The nanobody (VHH) covered a mixed surface on a GIY-YIG nuclease family protein from Fulvivirga sedimenti: an exposed loop, the adjoining strands, and helical segments rich in lysine and arginine. All structures and outcomes described here are computational predictions, and none came from an assay.

Target sequence: MTGFFHVYILKCYDGIYYVGRTNDLYRRIKKHNNGEVEYTQSRRPVRMIYYCSFENQFLAIQFEKYLKSGSGRAFMKRHLI

Starting nanobody: QVQLVETGGGLVQAGGSLRLSCVASGGTSGISGMGWFRQAPGKERDFVAGINWDDGETYYQDSVKGRFTISRDNAKNTVYLQMNSLKPEDTAVYYCKAVVRINGDIFAAKDVWGRGTLVTVSS

Predicted complex (target, then binder):
């Protein structure tokens, strides 16, 4: 989606998750599975299991930070994964 | 403190089969996934097959799909790699990997590696 900012969740094969932000979901998932993202390189293959989209970049940044927090983890475990 | 012991490597003719085993011991309750990687001479360690401990989903590198099968025995904390229709290109040191969550954190884990077992496939 052009003009949107996405917050996404990857499920790694090994039961670990990754939260990221991008304006191009397709390019970003390819980059992860090509081994170009250090955090997920050793945890490949990865699958995008959730994303949401924001017109406001600041809100996307804040939601990414929230999901990485303690309360955000609880929210993810209960509702998104 | 998870420890991994691989067995089952050896020399086999092309077209043959081998079964690798990896037994996990120690504090295994935190394991979230296990898998097999291999490293051929002069190459990087590469993913072969994996199994998600939470839901049992299996994953395979394209080059081994249909020939290799990963499975687990939850009662013995053991992962197997059945390797059929072996090719000389499969020659490598095969490593077992376990992924252990740090304090149950779904974003953070410690990787534990076995010592490796050599598989040689002759033509």
């Amino acid at each position: 989606m052009t003009g949107f900012f996405h917050v996404y969740i990857l499920k790694c094969y090994d039961g670990i998750y990754y939260v990221g932000r991008t304006n191009d979901l397709y390019r970003r998932i390819k980059k992860h599975n090509n081994g170009e993202v250090e955090y997920t390189q050793s945890r490949r293959p990865v699958r995008m299991i959730y994303y949401c989209s924001f017109e406001n970049q600041f809100l996307a940044i804040q939601f990414e930070k929230y999901l990485k927090s303690g309360s955000g983890r609880a929210f993810m475990k209960r509702h998104l994964i | 403190q998870v420890q991994l012991v691989e067995t089952g490597g050896g020399l086999v003719q092309a077209g043959g089969s081998l079964r690798l085993s990896c037994v996990a011991s120690g504090g295994t309750s935190g394991i979230s996934g296990m898998g097999w990687f291999r490293q051929a001479p002069g190459k990087e360690r590469d993913f072969v097959a994996g199994i998600n401990w939470d839901d049992g989903e299996t994953y395979y590198q394209d080059s081994v799909k249909g020939r290799f099968t990963i499975s687990r025995d939850n009662a013995k904390n053991t992962v197997y790699l059945q390797m059929n229709s072996l090719k000389p290109e499969d020659t490598a040191v095969y490593y077992c990997k376990a992924v252990v969550r740090i304090n149950g954190d779904i974003f953070a884990a410690k990787d534990v590696w076995g010592r490796g077992t050599l598989v040689t496939v002759s033509s």

Residues were numbered sequentially along each chain, without an antibody numbering scheme. Each step mutated the nanobody and compared the variant with the parent, the best design up to that point.

## Step 1: G33V

Predicted affinity for the G33V variant fell sharply. In the parent, Gly33 of CDR1 formed a backbone-to-backbone hydrogen bond with target Asp14. With valine, no reliable binding arrangement was found. So close an approach of two backbones probably left no room for a branched side chain.

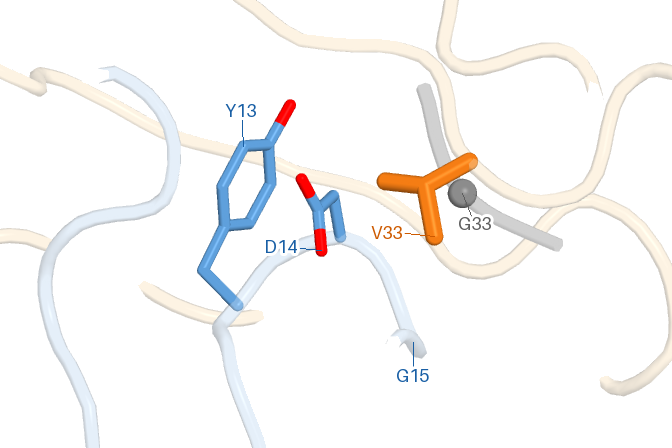
G33V near target Tyr13, Asp14 and Gly15, with the old side chain in gray, the new one in orange and target residues in blue. Throughout, dashed lines are the polar contacts of just the one model drawn; the discussion ignores those that don't recur across predictions.

## Step 2: F107L

F107L was predicted to favor binding and was carried forward. Phe107 of CDR3 had packed against target Tyr17, Val19, Lys68, Arg73 and Met76, and its backbone had hydrogen-bonded to target Tyr39. Leucine preserved all of this, while binder Asp105 gained packing against target Arg73. A smaller, more flexible hydrophobic group may have fitted this pocket more easily than a rigid ring.

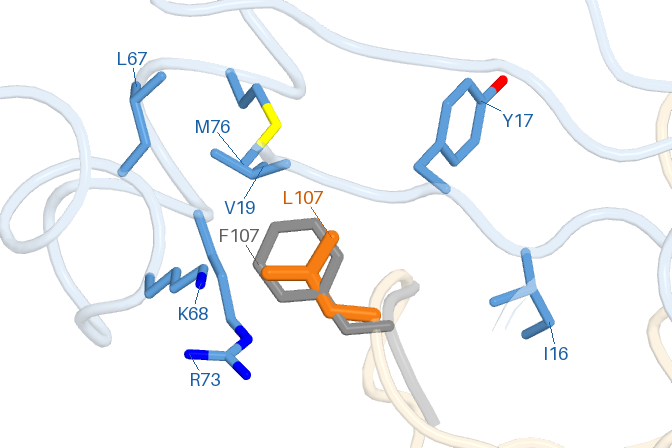
F107L among target residues including Tyr17, Val19, Lys68, Arg73 and Met76.

## Step 3: S32Y

With S32Y in place, the modelled binder fell far short of the parent. Ser32 of CDR1 had hydrogen-bonded to the backbone of target Asp14 and rested against target Gly15. The tyrosine variant could not be placed on the target with confidence, suggesting that the ring was too large for this site.

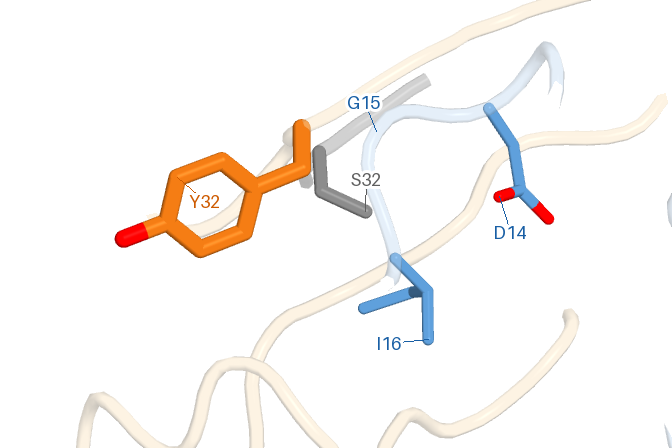
S32Y beside target Asp14, Gly15 and Ile16.

## Step 4: M34R

Predicted affinity for the M34R variant stayed about the same, and the mutation was not retained. Methionine and arginine at this CDR1 position both only grazed target Tyr13, so the added charge apparently found no partner.

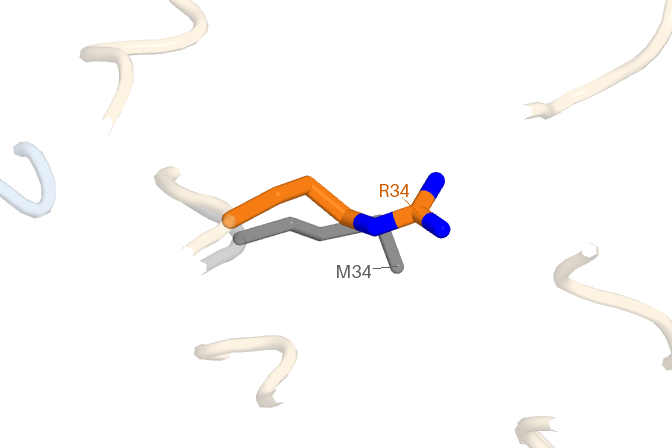
M34R, with no target residue near enough to be drawn.

## Step 5: I51R

I51R was computed to be roughly neutral for binding, and the parent was kept. This CDR2 residue had only marginal contact with target Tyr13 before and after mutation. Like position 34, it probably directed its side chain away from the interface.

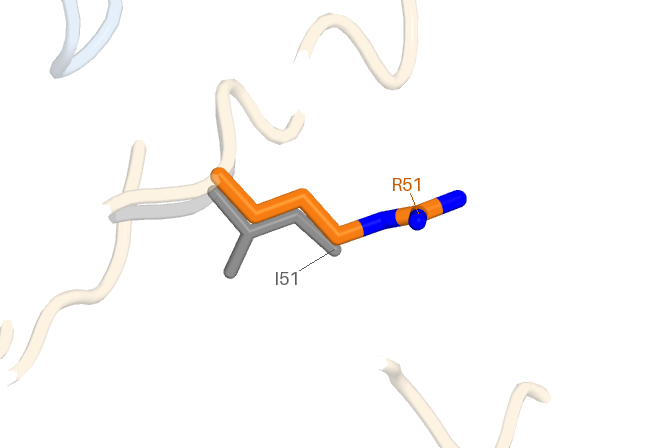
I51R, with no target residue within drawing range.

## Step 6: L107I

Carrying L107I, the binder was predicted to underperform the parent. Isoleucine kept the contacts with target Tyr17, Lys68, Arg73 and Tyr39 but no longer reached Val19 or Met76. Binder Ile106 also lost its packing against target Tyr17. Isoleucine branches nearer the backbone than leucine does, which likely left the pocket less well filled.

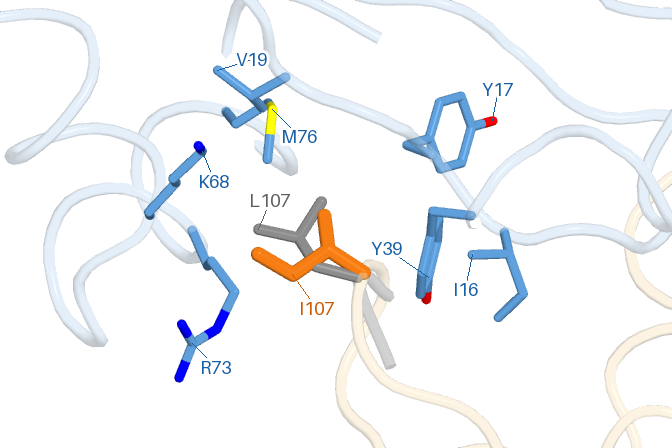
L107I with target residues including Tyr17, Val19, Tyr39 and Met76.

## Step 7: L107Y

Computed affinity went down for the L107Y variant. Tyrosine retained leucine's packing partners, and it added packing and a hydrogen bond to the backbone of target Leu67. However, the backbone bond to target Tyr39 disappeared, as did the packing of binder Asp105 against target Arg73. As with phenylalanine, the ring may have been too bulky to let the surrounding loop settle.

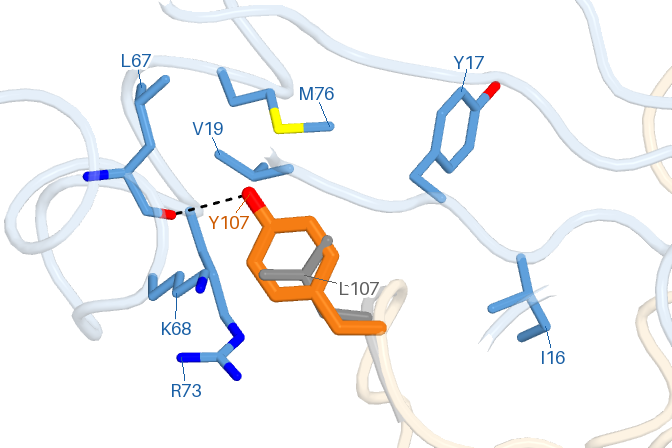
L107Y with target residues including Tyr17, Leu67, Lys68 and Arg73.

## Step 8: G35P

G35P was highly unfavorable for predicted binding. Gly35, at the end of CDR1, had scarcely contacted target Tyr13. Proline packed against that ring, but binder Lys97 lost its hydrogen bond to the backbone of target Ser42. Proline may have crowded the tyrosine or distorted the nanobody's own backbone.

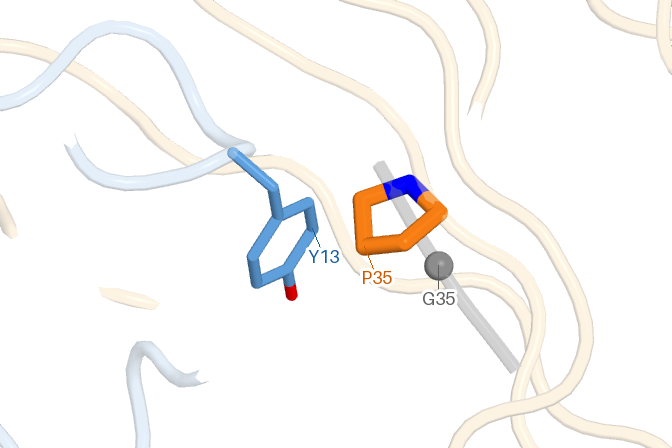
G35P next to target Tyr13.

## Step 9: D55T

With D55T, the binder was expected to bind less well than the parent. Asp55 of CDR2 had formed a salt bridge with target Lys11, whereas threonine made no lasting contact. Binder Leu107 also lost its packing against target Lys68. The short, neutral side chain evidently could not replace the charge pair.

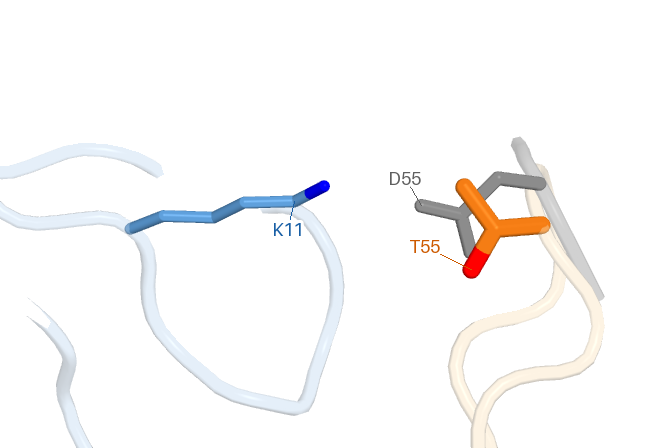
D55T near target Lys11.

## Step 10: D105N

Predicted affinity rose for the D105N variant, which became the new parent. Asp105 of CDR3 had packed against target Arg73 and formed a salt bridge with it. Asparagine kept the packing and made a hydrogen bond instead. These contacts alone did not explain the gain, although a neutral amide generally costs less to remove from water than a carboxylate.

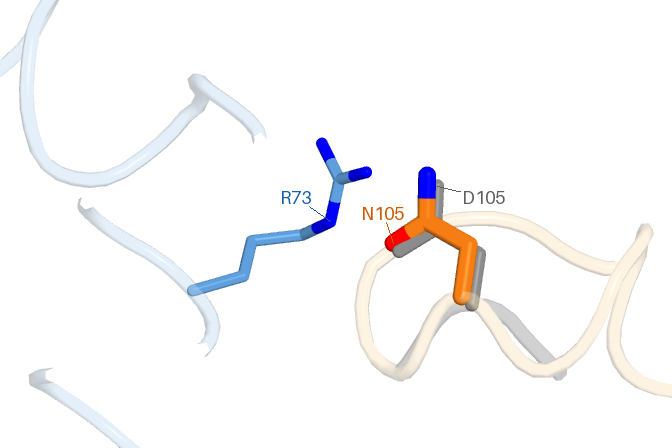
D105N beside target Arg73.

## Step 11: V99M

V99M was modelled as strongly unfavorable for binding. Val99 of CDR3 had packed against target Asp14 and Ile16, and methionine kept only the Asp14 contact. Binder Lys97 moved away from the like-charged target Arg43, without evident benefit. The longer side chain probably did not fit a space suited to a compact residue.

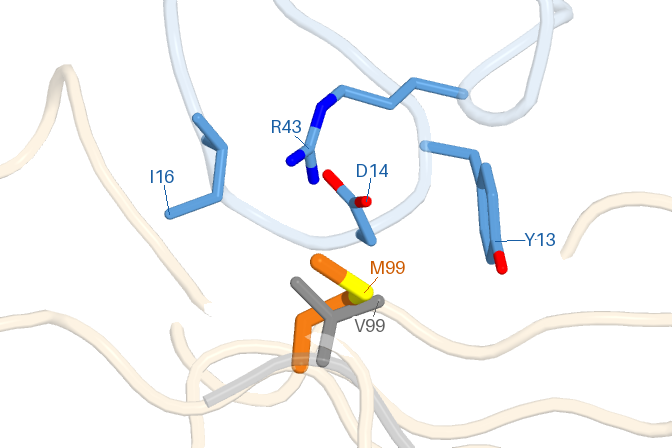
V99M among target Tyr13, Asp14, Ile16 and Arg43.

## Step 12: D54K

With D54K in place, the binder trailed the parent in predicted binding. Asp54 of CDR2 had only brushed target Gly15, and lysine found no stable partner. Binder Ser32 exchanged its packing against Gly15 for a hydrogen bond to that residue's backbone. These small changes offered no clear explanation, but a positive charge may have been unwelcome in a loop facing target Lys11 and Arg47.

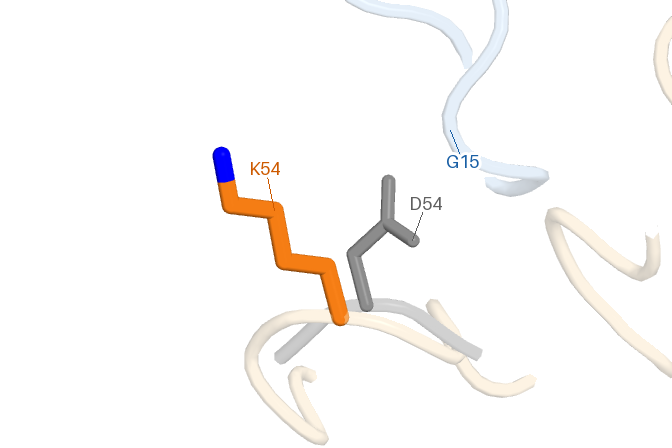
D54K near target Gly15.

## Step 13: N52D, D54P and L107V

For the variant combining N52D, D54P and L107V, predicted affinity dropped steeply. In CDR2, Asp52 traded asparagine's hydrogen bond to the backbone of target Tyr13 for a salt bridge with target Lys11, while Pro54 remained peripheral. Val107 kept only target Tyr17 and Arg73 as partners.

Binder Ser32, Phe37 and Ala109 gained contacts with target Ile16, Tyr13 and Arg43, respectively, but binder Arg101 lost its hydrogen bond to the backbone of target Gly15. An underfilled pocket at 107 was a plausible contributor, though the three effects could not be separated.

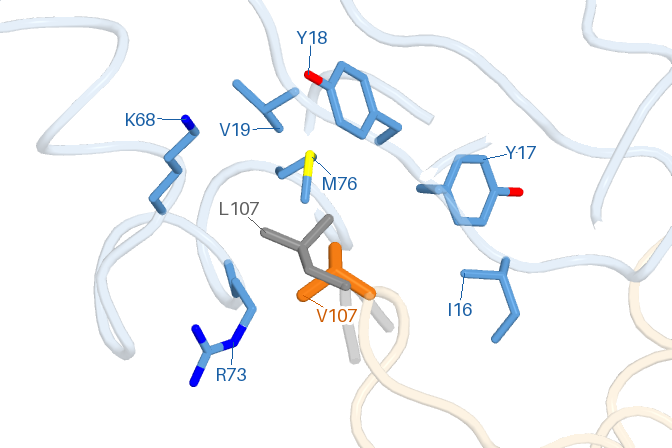
L107V with target residues including Tyr17, Val19, Arg73 and Met76.

## Step 14: S32D

S32D was predicted to be very unfavorable for binding. In place of serine's contacts with target Asp14 and Gly15, the variant gave no dependable complex. Aspartate is larger than serine, cannot donate the hydroxyl's hydrogen bond, and may also have been repelled by Asp14.

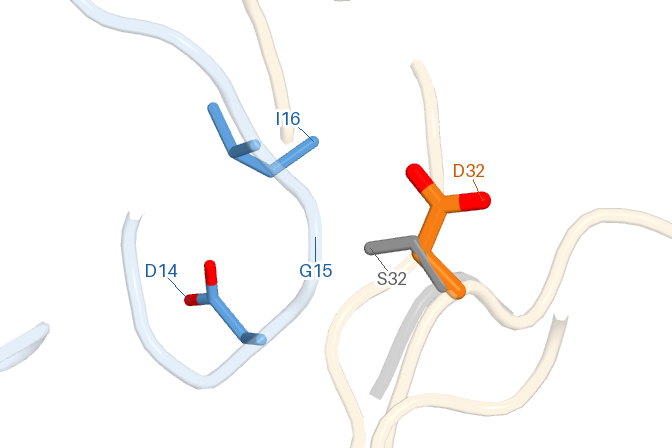
S32D beside target Asp14, Gly15 and Ile16.

## Step 15: V99I

With V99I, the modelled binder underperformed the parent. Isoleucine packed against target Asp14 and Ile16 just as valine had, so the contacts did not account for the decline. Together with the methionine result, it suggested little room for a larger residue.

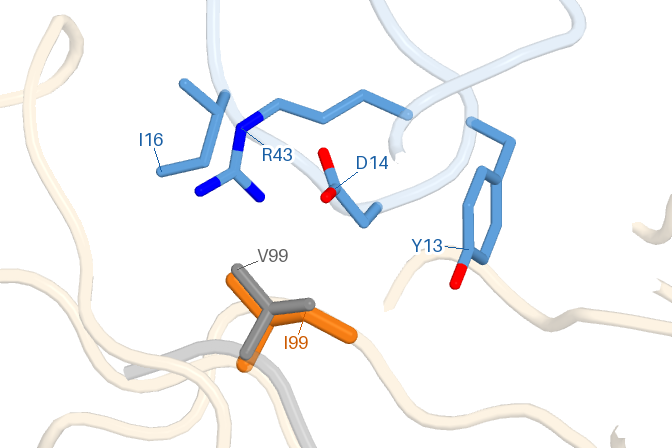
V99I among target Tyr13, Asp14, Ile16 and Arg43.

## Step 16: G30S, V99T and A109G

Predicted affinity went up with G30S, V99T and A109G together, and all three were carried forward. Position 30 in CDR1 made no persistent contact as either residue. Thr99, similar to valine in shape, kept the packing against target Asp14 and Ile16 and added a hydrogen bond to Asp14. In CDR3, Gly109 gave up alanine's packing against Ile16 and formed a backbone hydrogen bond to target Arg43.

Binder Lys97 gained a salt bridge with Asp14, and binder Asp111 gained a hydrogen bond to target Ser42, although it also came near the like-charged Asp14. The richer polar network may have produced the gain, but no single mutation could be credited.

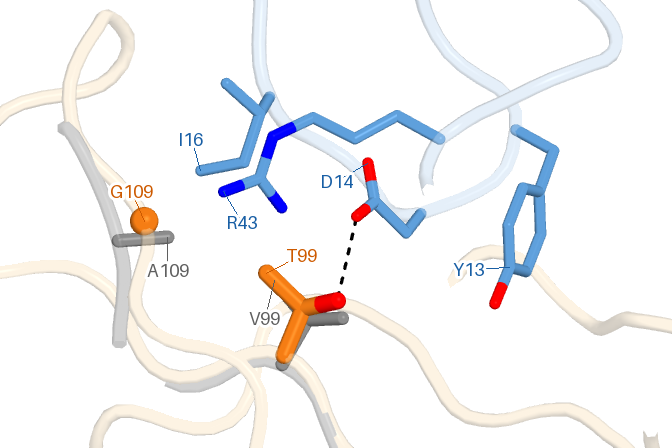
V99T and A109G with target Tyr13, Asp14, Ile16 and Arg43.

## Step 17: G35N

G35N was computed to be highly unfavorable for binding. Asparagine packed against target Tyr13, which glycine had hardly reached, and binder Ile106 gained contact with target Met76. However, binder Phe47 and Tyr59 both lost their packing against target Pro45, and binder Asn52 lost its hydrogen bond to the Tyr13 backbone. As with proline, a side chain here seemed to take up space that Tyr13 needed.

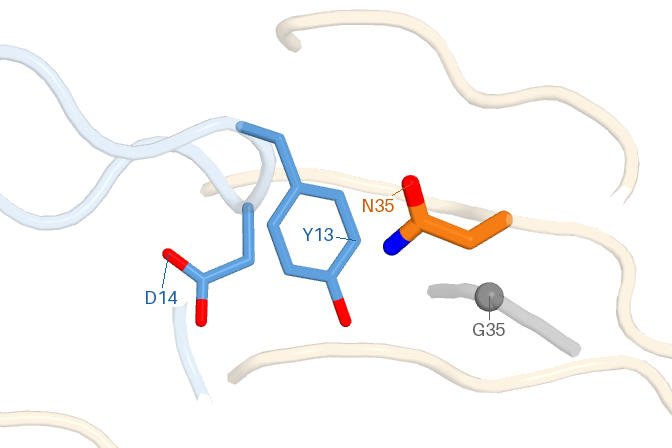
G35N next to target Tyr13 and Asp14.

## Step 18: T99I

With T99I in place, the binder was expected to fall short of the parent. Isoleucine preserved the packing against target Asp14 and Ile16 but lacked threonine's hydrogen bond. Binder Lys97 lost its salt bridge with Asp14, and the relief of two like-charge approaches did not compensate. Because isoleucine had also fared worse than valine, both added bulk and the missing hydroxyl may have mattered.

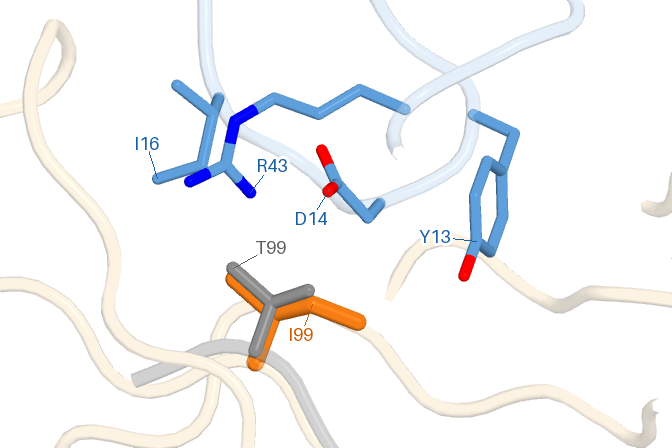
T99I among target Tyr13, Asp14, Ile16 and Arg43.

## Step 19: S32L

Predicted affinity for the S32L variant fell sharply. Leucine packed against target Ile16 but gave up serine's contacts with target Asp14 and Gly15, and binder Arg101 lost its hydrogen bond to the Gly15 backbone. As with tyrosine and aspartate, the larger side chain probably prevented a close fit against the target loop.

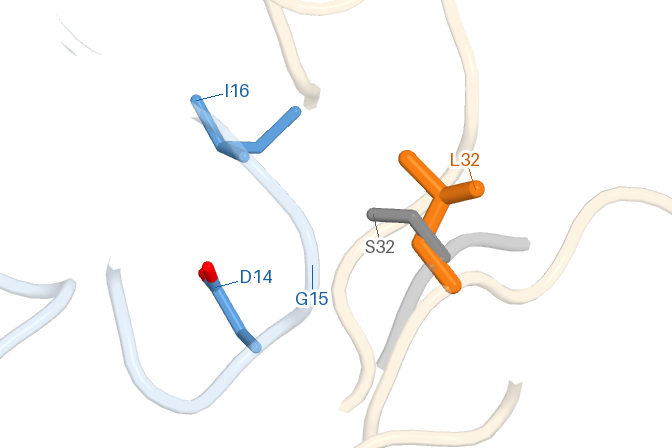
S32L beside target Asp14, Gly15 and Ile16.

## The resulting design and the target's preferences

The best design came from step 16 and carried G30S, V99T, D105N, F107L and A109G. It was predicted to bind far better than the starting nanobody, with a confidently modelled interface.

Final nanobody: QVQLVETGGGLVQAGGSLRLSCVASGGTSSISGMGWFRQAPGKERDFVAGINWDDGETYYQDSVKGRFTISRDNAKNTVYLQMNSLKPEDTAVYYCKATVRINGNILAGKDVWGRGTLVTVSS

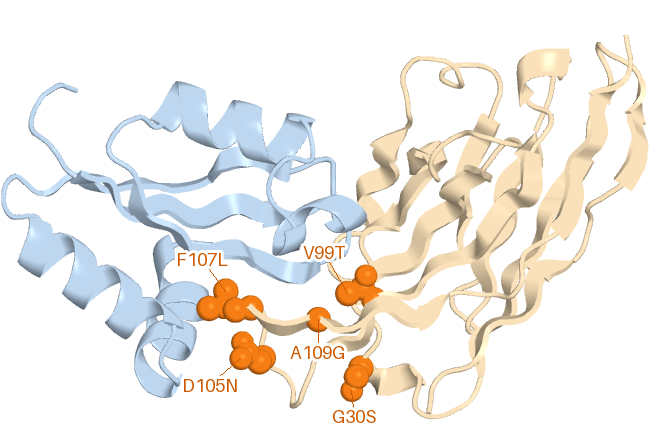
The final complex, with the target in pale blue, the binder in pale orange and side chains that differ from the start as orange spheres.

The predictions favored small residues against the target loop from Tyr13 to Gly15: serine at binder position 32, glycine at 33 and 35, and a compact residue at 99, where threonine could also hydrogen-bond to target Asp14. In the pocket lined by target Tyr17, Val19, Lys68, Arg73 and Met76, they favored leucine at 107 over both aromatic and beta-branched residues. Beside it, a neutral amide at 105 was preferred to a carboxylate against target Arg73, whereas the acid at 55 was worth keeping opposite target Lys11.

Other contacts in the final model were not tested individually. Binder Phe47 and Tyr59 packed against target Tyr13 and Pro45, and binder Glu57 paired with target Lys11 and Arg47. Binder Asn52, Arg101 and Ile106 hydrogen-bonded to the target backbone, while binder Lys97, Gly109 and Asp111 engaged the polar patch of target Asp14, Ser42 and Arg43.

The predictions argued most strongly against added bulk at binder positions 32, 33, 35 and 99, even where it created a new contact. They also disfavored lysine at 54 and showed no benefit from arginine at 34 or 51.